Q: The target is a DUF4873 domain-containing protein from Streptomyces, with this sequence: MKSYTGNAVVLVNAREIEAEVDMRQHIEYVQVGKDHLPGPTSWDGRLSVPAREGWTIESADQPHLLIGDSAAEFLISGGDPSTGEFTIRGNGAQPF

The starting antibody Fv, numbered sequentially along each chain, is: VH: QVQLVQSGGEVKKPGASVKVSCKASGYGSDLYAVSWVRQAPGQGLEWMGWIDAVYDETKYAQKVQGRVSMTIDTHTSTANMELRSLRSDDTAVYYCAKVRILVTDTGGFLELDVWGQGTTVTVSS VL: DVVMTQSPLSLPVTLGQPASISCRSSQSLLHSNGNNYLSWFQQRPGQSPRRLIYKGSNRDSGVPDRFSGSGSGTDFTLKISRVEAEDVGVYYCMQNFQEPLTFGGGTKVEIK

A: Every structure and outcome here reflects a model's prediction of the interface rather than a laboratory measurement.

Q: What does heavy-chain Tyr32Arg, in CDR-H1, do?

A: It is predicted to diminish binding. Tyrosine rests against target Asn13, whereas arginine hydrogen-bonds to it, and heavy-chain Ile101 gains contact with target Ala14. These contacts don't explain the decline. The starting design remains the reference, the best design so far, on which each variant is built.

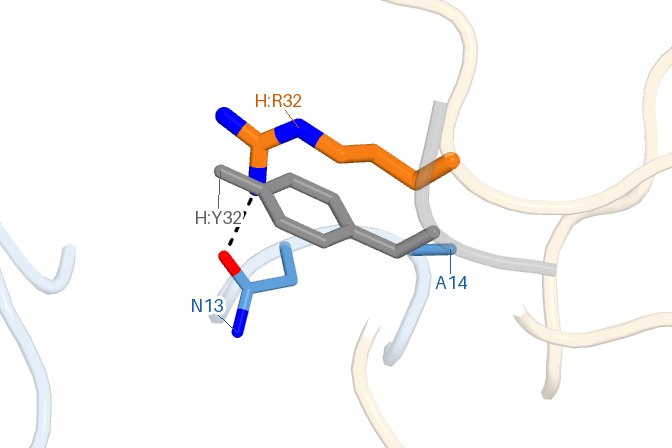
Heavy-chain Tyr32Arg near target Asn13 and Ala14, with the old side chain gray, the new one orange and target residues blue. The close-ups each come from a single predicted structure, whose polar contacts are dashed; some don't hold up in repeat predictions, and the text doesn't count them.

Q: How about heavy-chain Thr104Val, in CDR-H3?

A: That is expected to hurt. Threonine lies against target Glu18, but with valine the model cannot place the antibody reliably. The two side chains are similar in size, so threonine's hydroxyl may matter here.

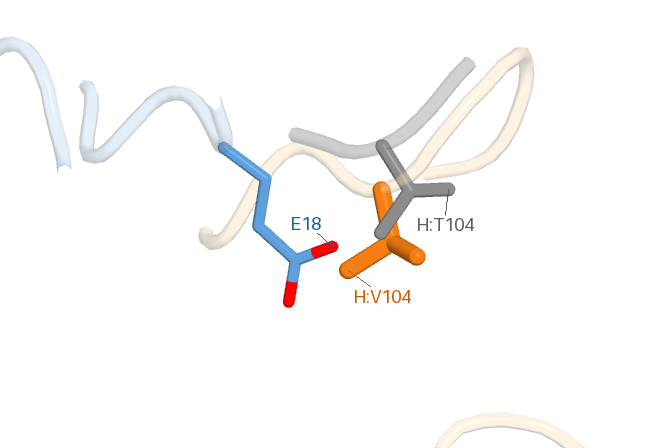
Heavy-chain Thr104Val beside target Glu18.

Q: And heavy-chain Gly108Ser, further along that loop?

A: It is predicted to boost binding, and becomes the reference. Glycine has no consistent contact with the target, while serine just grazes target Arg52. So faint a contact explains little; serine may also steady the loop, being less flexible than glycine.

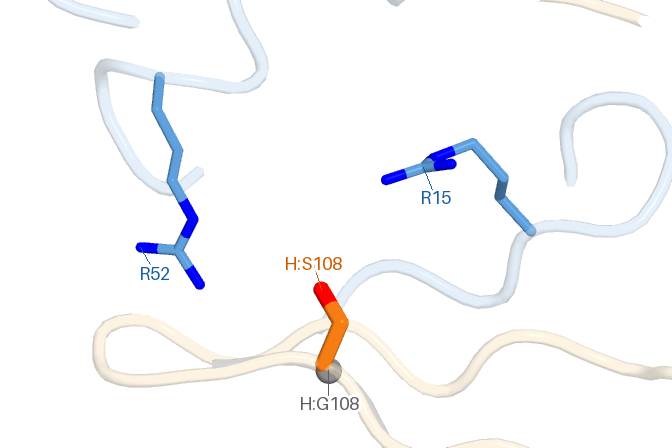
Heavy-chain Gly108Ser with target Arg15 and Arg52.

Q: What happens with heavy-chain Ile101Thr, also in CDR-H3?

A: This variant is far less likely to bind, by the model. Isoleucine pairs its backbone with those of target Ala14 and Glu16 and nestles against Ala14 and Arg15. With threonine, no dependable arrangement emerges. The larger, hydrophobic side chain probably helps hold the loop along the target's strand.

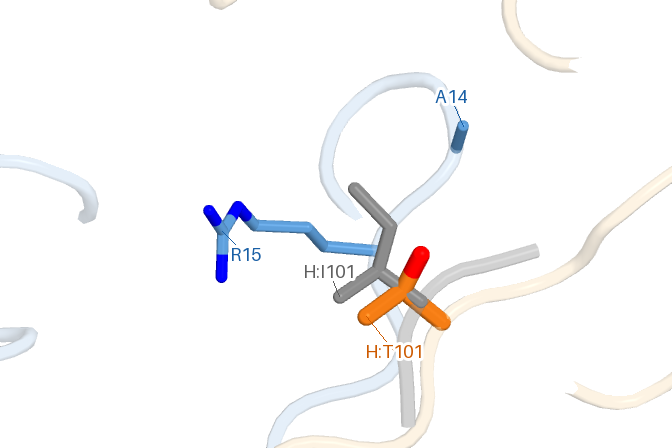
Heavy-chain Ile101Thr next to target Ala14 and Arg15.

Q: What if heavy-chain Arg100Tyr, Val103Ala and Thr104Glu come together in CDR-H3?

A: They are expected to hurt badly. In the reference, Arg100 forms a salt bridge with target Glu16. Val103 pairs with the backbone of target Glu16 and Glu18 and fits against Arg15, Ile17 and Glu53. Thr104 touches target Glu18, and its backbone hydrogen-bonds to Arg52. The variant has no reliable placement. Lost charge pairing, reduced packing and a new acid near Glu18 could each contribute, but their effects can't be separated.

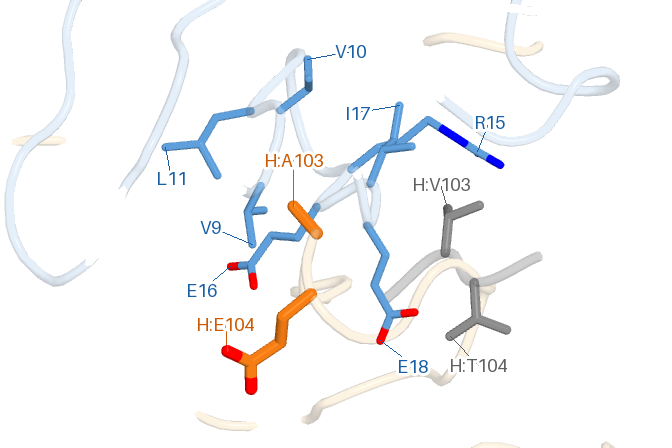
Heavy-chain Val103Ala and Thr104Glu laid onto the reference's pose, with target Val9 to Leu11 and Arg15 to Glu18.

Q: What about heavy-chain Thr104Arg alone?

A: It is predicted to diminish binding sharply. Arginine still touches target Glu18 and adds a hydrogen bond to the backbone of Glu16, but the backbone bond to target Arg52 disappears. Heavy-chain Tyr55 also trades its packing against target Thr56 for hydrogen bonds to Glu53 and the Arg52 backbone. A long side chain may unsettle the fit, even when its charge complements the nearby glutamates.

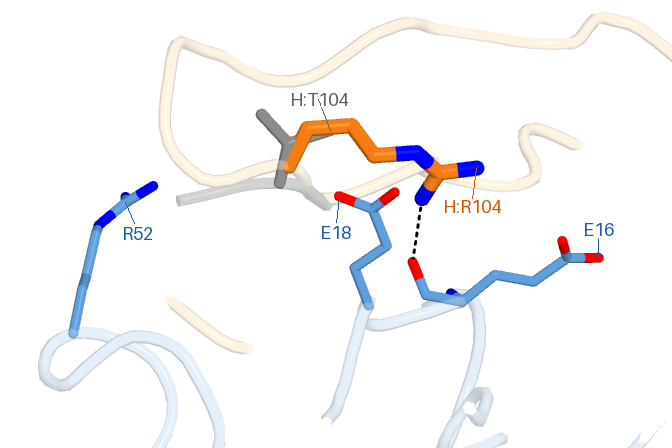
Heavy-chain Thr104Arg among target Glu16, Glu18 and Arg52.

Q: How does heavy-chain Ala33Arg, in CDR-H1, fare?

A: By the model, it is much less likely to bind. Alanine only brushes target Ala14, and arginine leaves the complex without a trustworthy arrangement. There may be too little room for a long, positive side chain so near target Arg15.

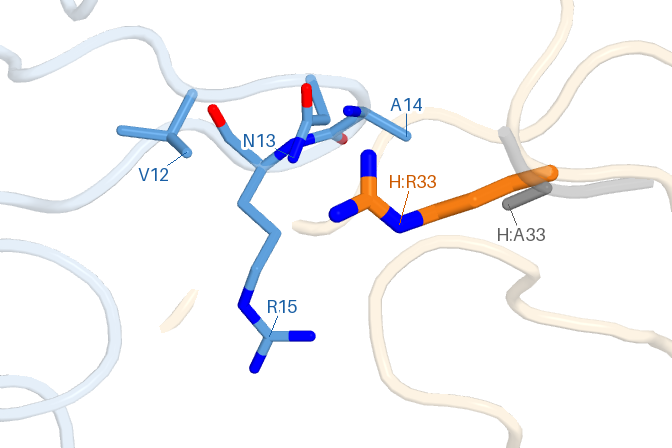
Heavy-chain Ala33Arg laid onto the reference's pose, with target Val12, Asn13, Ala14 and Arg15.

Q: And heavy-chain Tyr32Gln, Tyr55Phe and Thr104Gln, one in each CDR?

A: Together they are expected to hurt greatly, though most contacts survive. Gln32 still meets target Asn13, and Gln104 keeps threonine's contacts with target Glu18 and Arg52. Phe55 stays against target Arg15 and Thr56 but, lacking a hydroxyl, loses the hydrogen bond to Thr56. Heavy-chain Glu57 even gains a salt bridge with target Arg15. The contacts don't account for so large a drop.

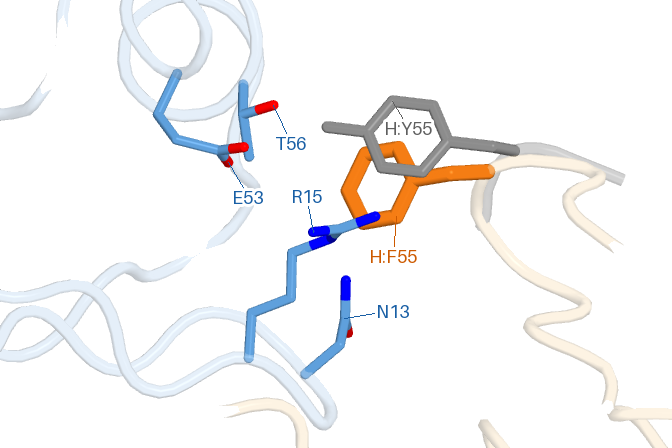
Heavy-chain Tyr55Phe with target Asn13, Arg15, Glu53 and Thr56.

Q: What comes of heavy-chain Arg100Lys, Asp105Ala and Gly107Ser, all in CDR-H3?

A: This variant is more likely to bind, by the model, and all three changes join Ser108 in the reference. Lys100 preserves the packing and salt bridge with target Glu16. Ala105 gives up aspartate's contact with target Pro50 but keeps its backbone hydrogen bond to Arg52. Ser107 bonds to that same arginine through its backbone, where glycine only skimmed it. A better grip on Arg52 is a plausible reason, though no single change can take the credit.

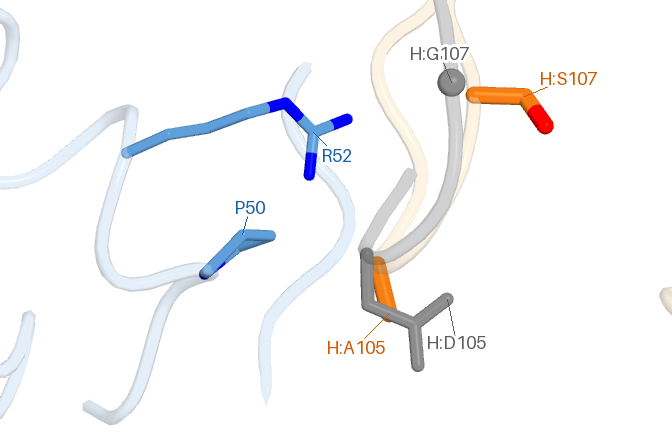
Heavy-chain Asp105Ala and Gly107Ser near target Pro50 and Arg52.

Q: What does light-chain His31Tyr, in CDR-L1, do?

A: Predicted binding is about the same, so histidine stays. Neither residue makes lasting contact with the target, which probably explains the indifference.

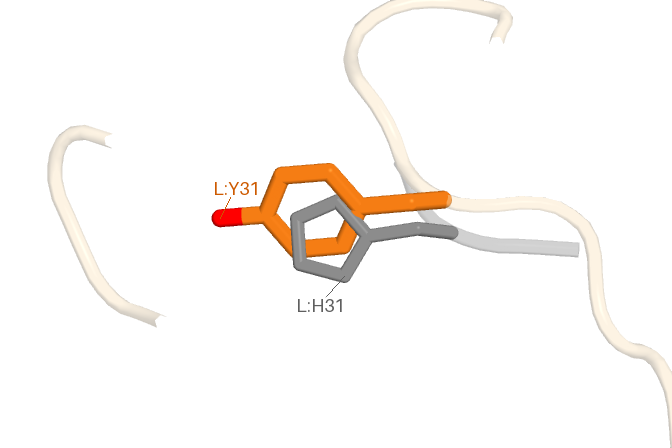
Light-chain His31Tyr, with no target residue close enough to draw.

Q: How about heavy-chain Tyr55Lys, in CDR-H2?

A: It is expected to help, and is carried into the reference. Tyrosine's hydrogen bond to target Thr56 gives way to a salt bridge with Glu53 and a hydrogen bond to the Arg52 backbone. Like tyrosine, lysine lies against target Arg15, though this now brings like charges together. Heavy-chain Ser108 gains a hydrogen bond to target Arg52, while heavy-chain Val103 loses touch with Arg15. The new polar contacts seem to outweigh the repulsion.

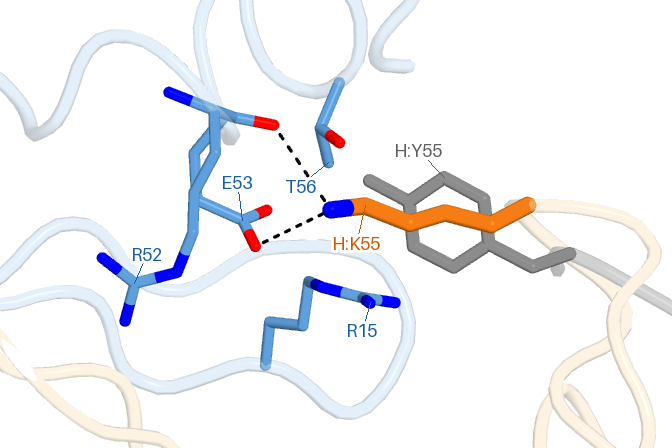
Heavy-chain Tyr55Lys among target Arg15, Arg52, Glu53 and Thr56.

Q: And heavy-chain Thr106Arg, in CDR-H3?

A: It is expected to make little difference, and is not kept. Both residues make only glancing contact with target Arg52, suggesting that this side chain contributes little to the interface.

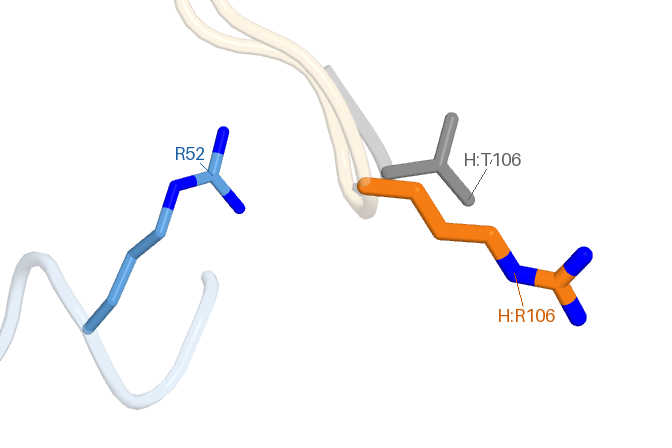
Heavy-chain Thr106Arg beside target Arg52.

Q: What happens with heavy-chain Asp52Glu, in CDR-H2?

A: The variant is about as likely to bind, by the model, so aspartate stays. Either acid forms a salt bridge with target Arg15. Heavy-chain Lys55 swaps its bonds to target Arg52 and Glu53 for a hydrogen bond to Thr56, and heavy-chain Ser108 loses its bond to Arg52. Those particular contacts therefore appear replaceable.

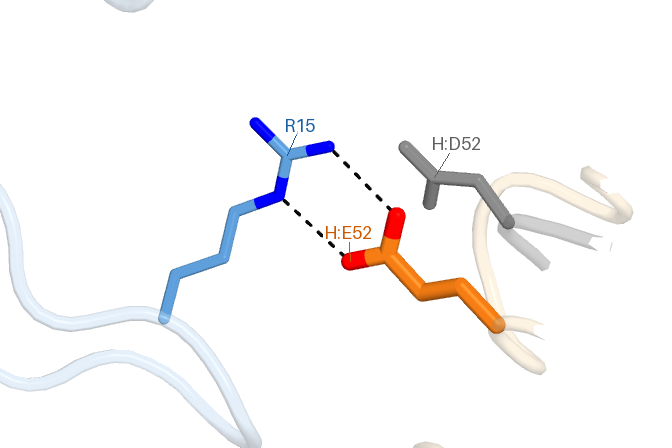
Heavy-chain Asp52Glu with target Arg15.

Q: What about combining heavy-chain Asp52Gln, Lys55Tyr and Lys100Phe?

A: That is predicted to diminish binding greatly. Gln52 offers target Arg15 a hydrogen bond in place of a salt bridge. Tyr55 bonds to target Thr56 but drops lysine's contacts with Arg15, Arg52 and Glu53. Phe100 leans on target Ala14 and Glu16 with no charge to pair, and heavy-chain Ser108 loses its bond to target Arg52. Removing these salt bridges together is a likely cause, though the share of each is unknown.

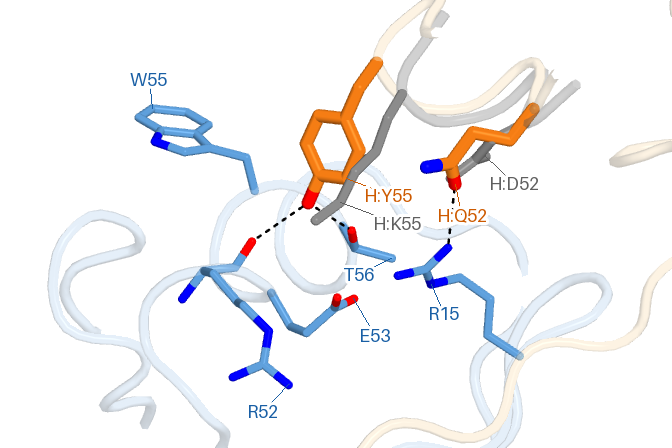
Heavy-chain Lys55Tyr and Asp52Gln with target Arg15, Arg52, Glu53, Trp55 and Thr56.

Q: How do heavy-chain Val103Lys, Ser107Trp and Ser108Tyr fare together?

A: By the model, they make binding far less likely. In the reference, Val103 pairs with the target's strand and sits against Ile17 and Glu53, while both serines hydrogen-bond to target Arg52. The variant cannot be positioned with confidence. A charge at a packing site, or bulky rings crowding Arg52, could be responsible.

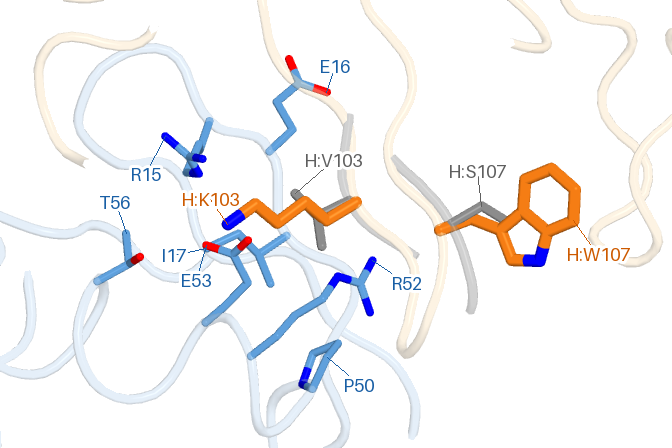
Heavy-chain Ser107Trp and Val103Lys laid onto the reference's pose, with target residues including Ile17, Pro50, Arg52 and Glu53.

Q: And heavy-chain Tyr32Lys, in CDR-H1?

A: It is predicted to leave binding essentially unchanged, so tyrosine stays. Lysine rests against target Asn13 as tyrosine does. The ring thus seems dispensable, and positive charge alone cannot explain arginine's poorer showing here.

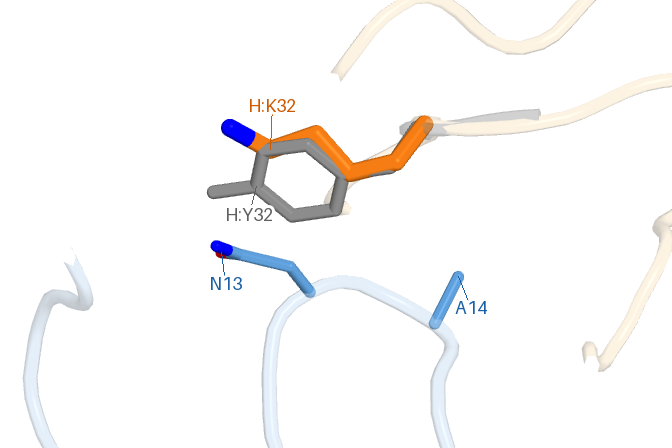
Heavy-chain Tyr32Lys near target Asn13 and Ala14.

Q: Which design comes out best overall?

A: The one carrying heavy-chain Tyr55Lys, Arg100Lys, Asp105Ala, Gly107Ser and Gly108Ser. By the model, it is far more likely to bind than the starting design, and its interface is predicted with confidence. Its sequence is: VH: QVQLVQSGGEVKKPGASVKVSCKASGYGSDLYAVSWVRQAPGQGLEWMGWIDAVKDETKYAQKVQGRVSMTIDTHTSTANMELRSLRSDDTAVYYCAKVKILVTATSSFLELDVWGQGTTVTVSS VL: DVVMTQSPLSLPVTLGQPASISCRSSQSLLHSNGNNYLSWFQQRPGQSPRRLIYKGSNRDSGVPDRFSGSGSGTDFTLKISRVEAEDVGVYYCMQNFQEPLTFGGGTKVEIK

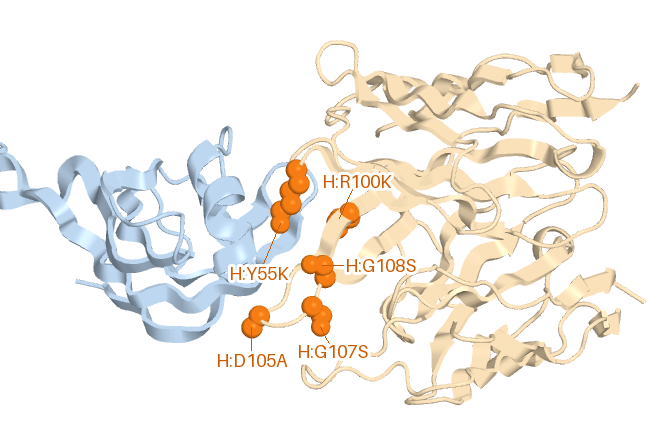
The whole final complex, with the target pale blue, the antibody pale orange and the side chains that differ from the start as orange spheres.

Q: What does this target want from a binder?

A: The predictions favor a CDR-H3 that pairs, backbone to backbone, with target Ala14, Glu16 and Glu18, using hydrophobic heavy-chain Ile101 and Val103. Alongside them, heavy-chain Leu102 lies against target Glu16, and compact Thr104 against Glu18. Small residues follow, with heavy-chain Ala105, Ser107 and Ser108 hydrogen-bonding to target Arg52, mostly through their backbones.

Around that core, they favor complementary charges on the heavy chain: lysine or arginine at 100 for target Glu16, aspartate or glutamate at 52 for target Arg15, and lysine at 55 near target Glu53. Heavy-chain position 32 accepts tyrosine or lysine against target Asn13.

The predictions argue against arginine at heavy-chain 32 or 33, threonine at 101, and valine or arginine at 104. On the less direct evidence of combined changes, they also discourage stripping out the salt bridges, shrinking or charging heavy-chain Val103, and placing large aromatic rings at heavy-chain 107 and 108.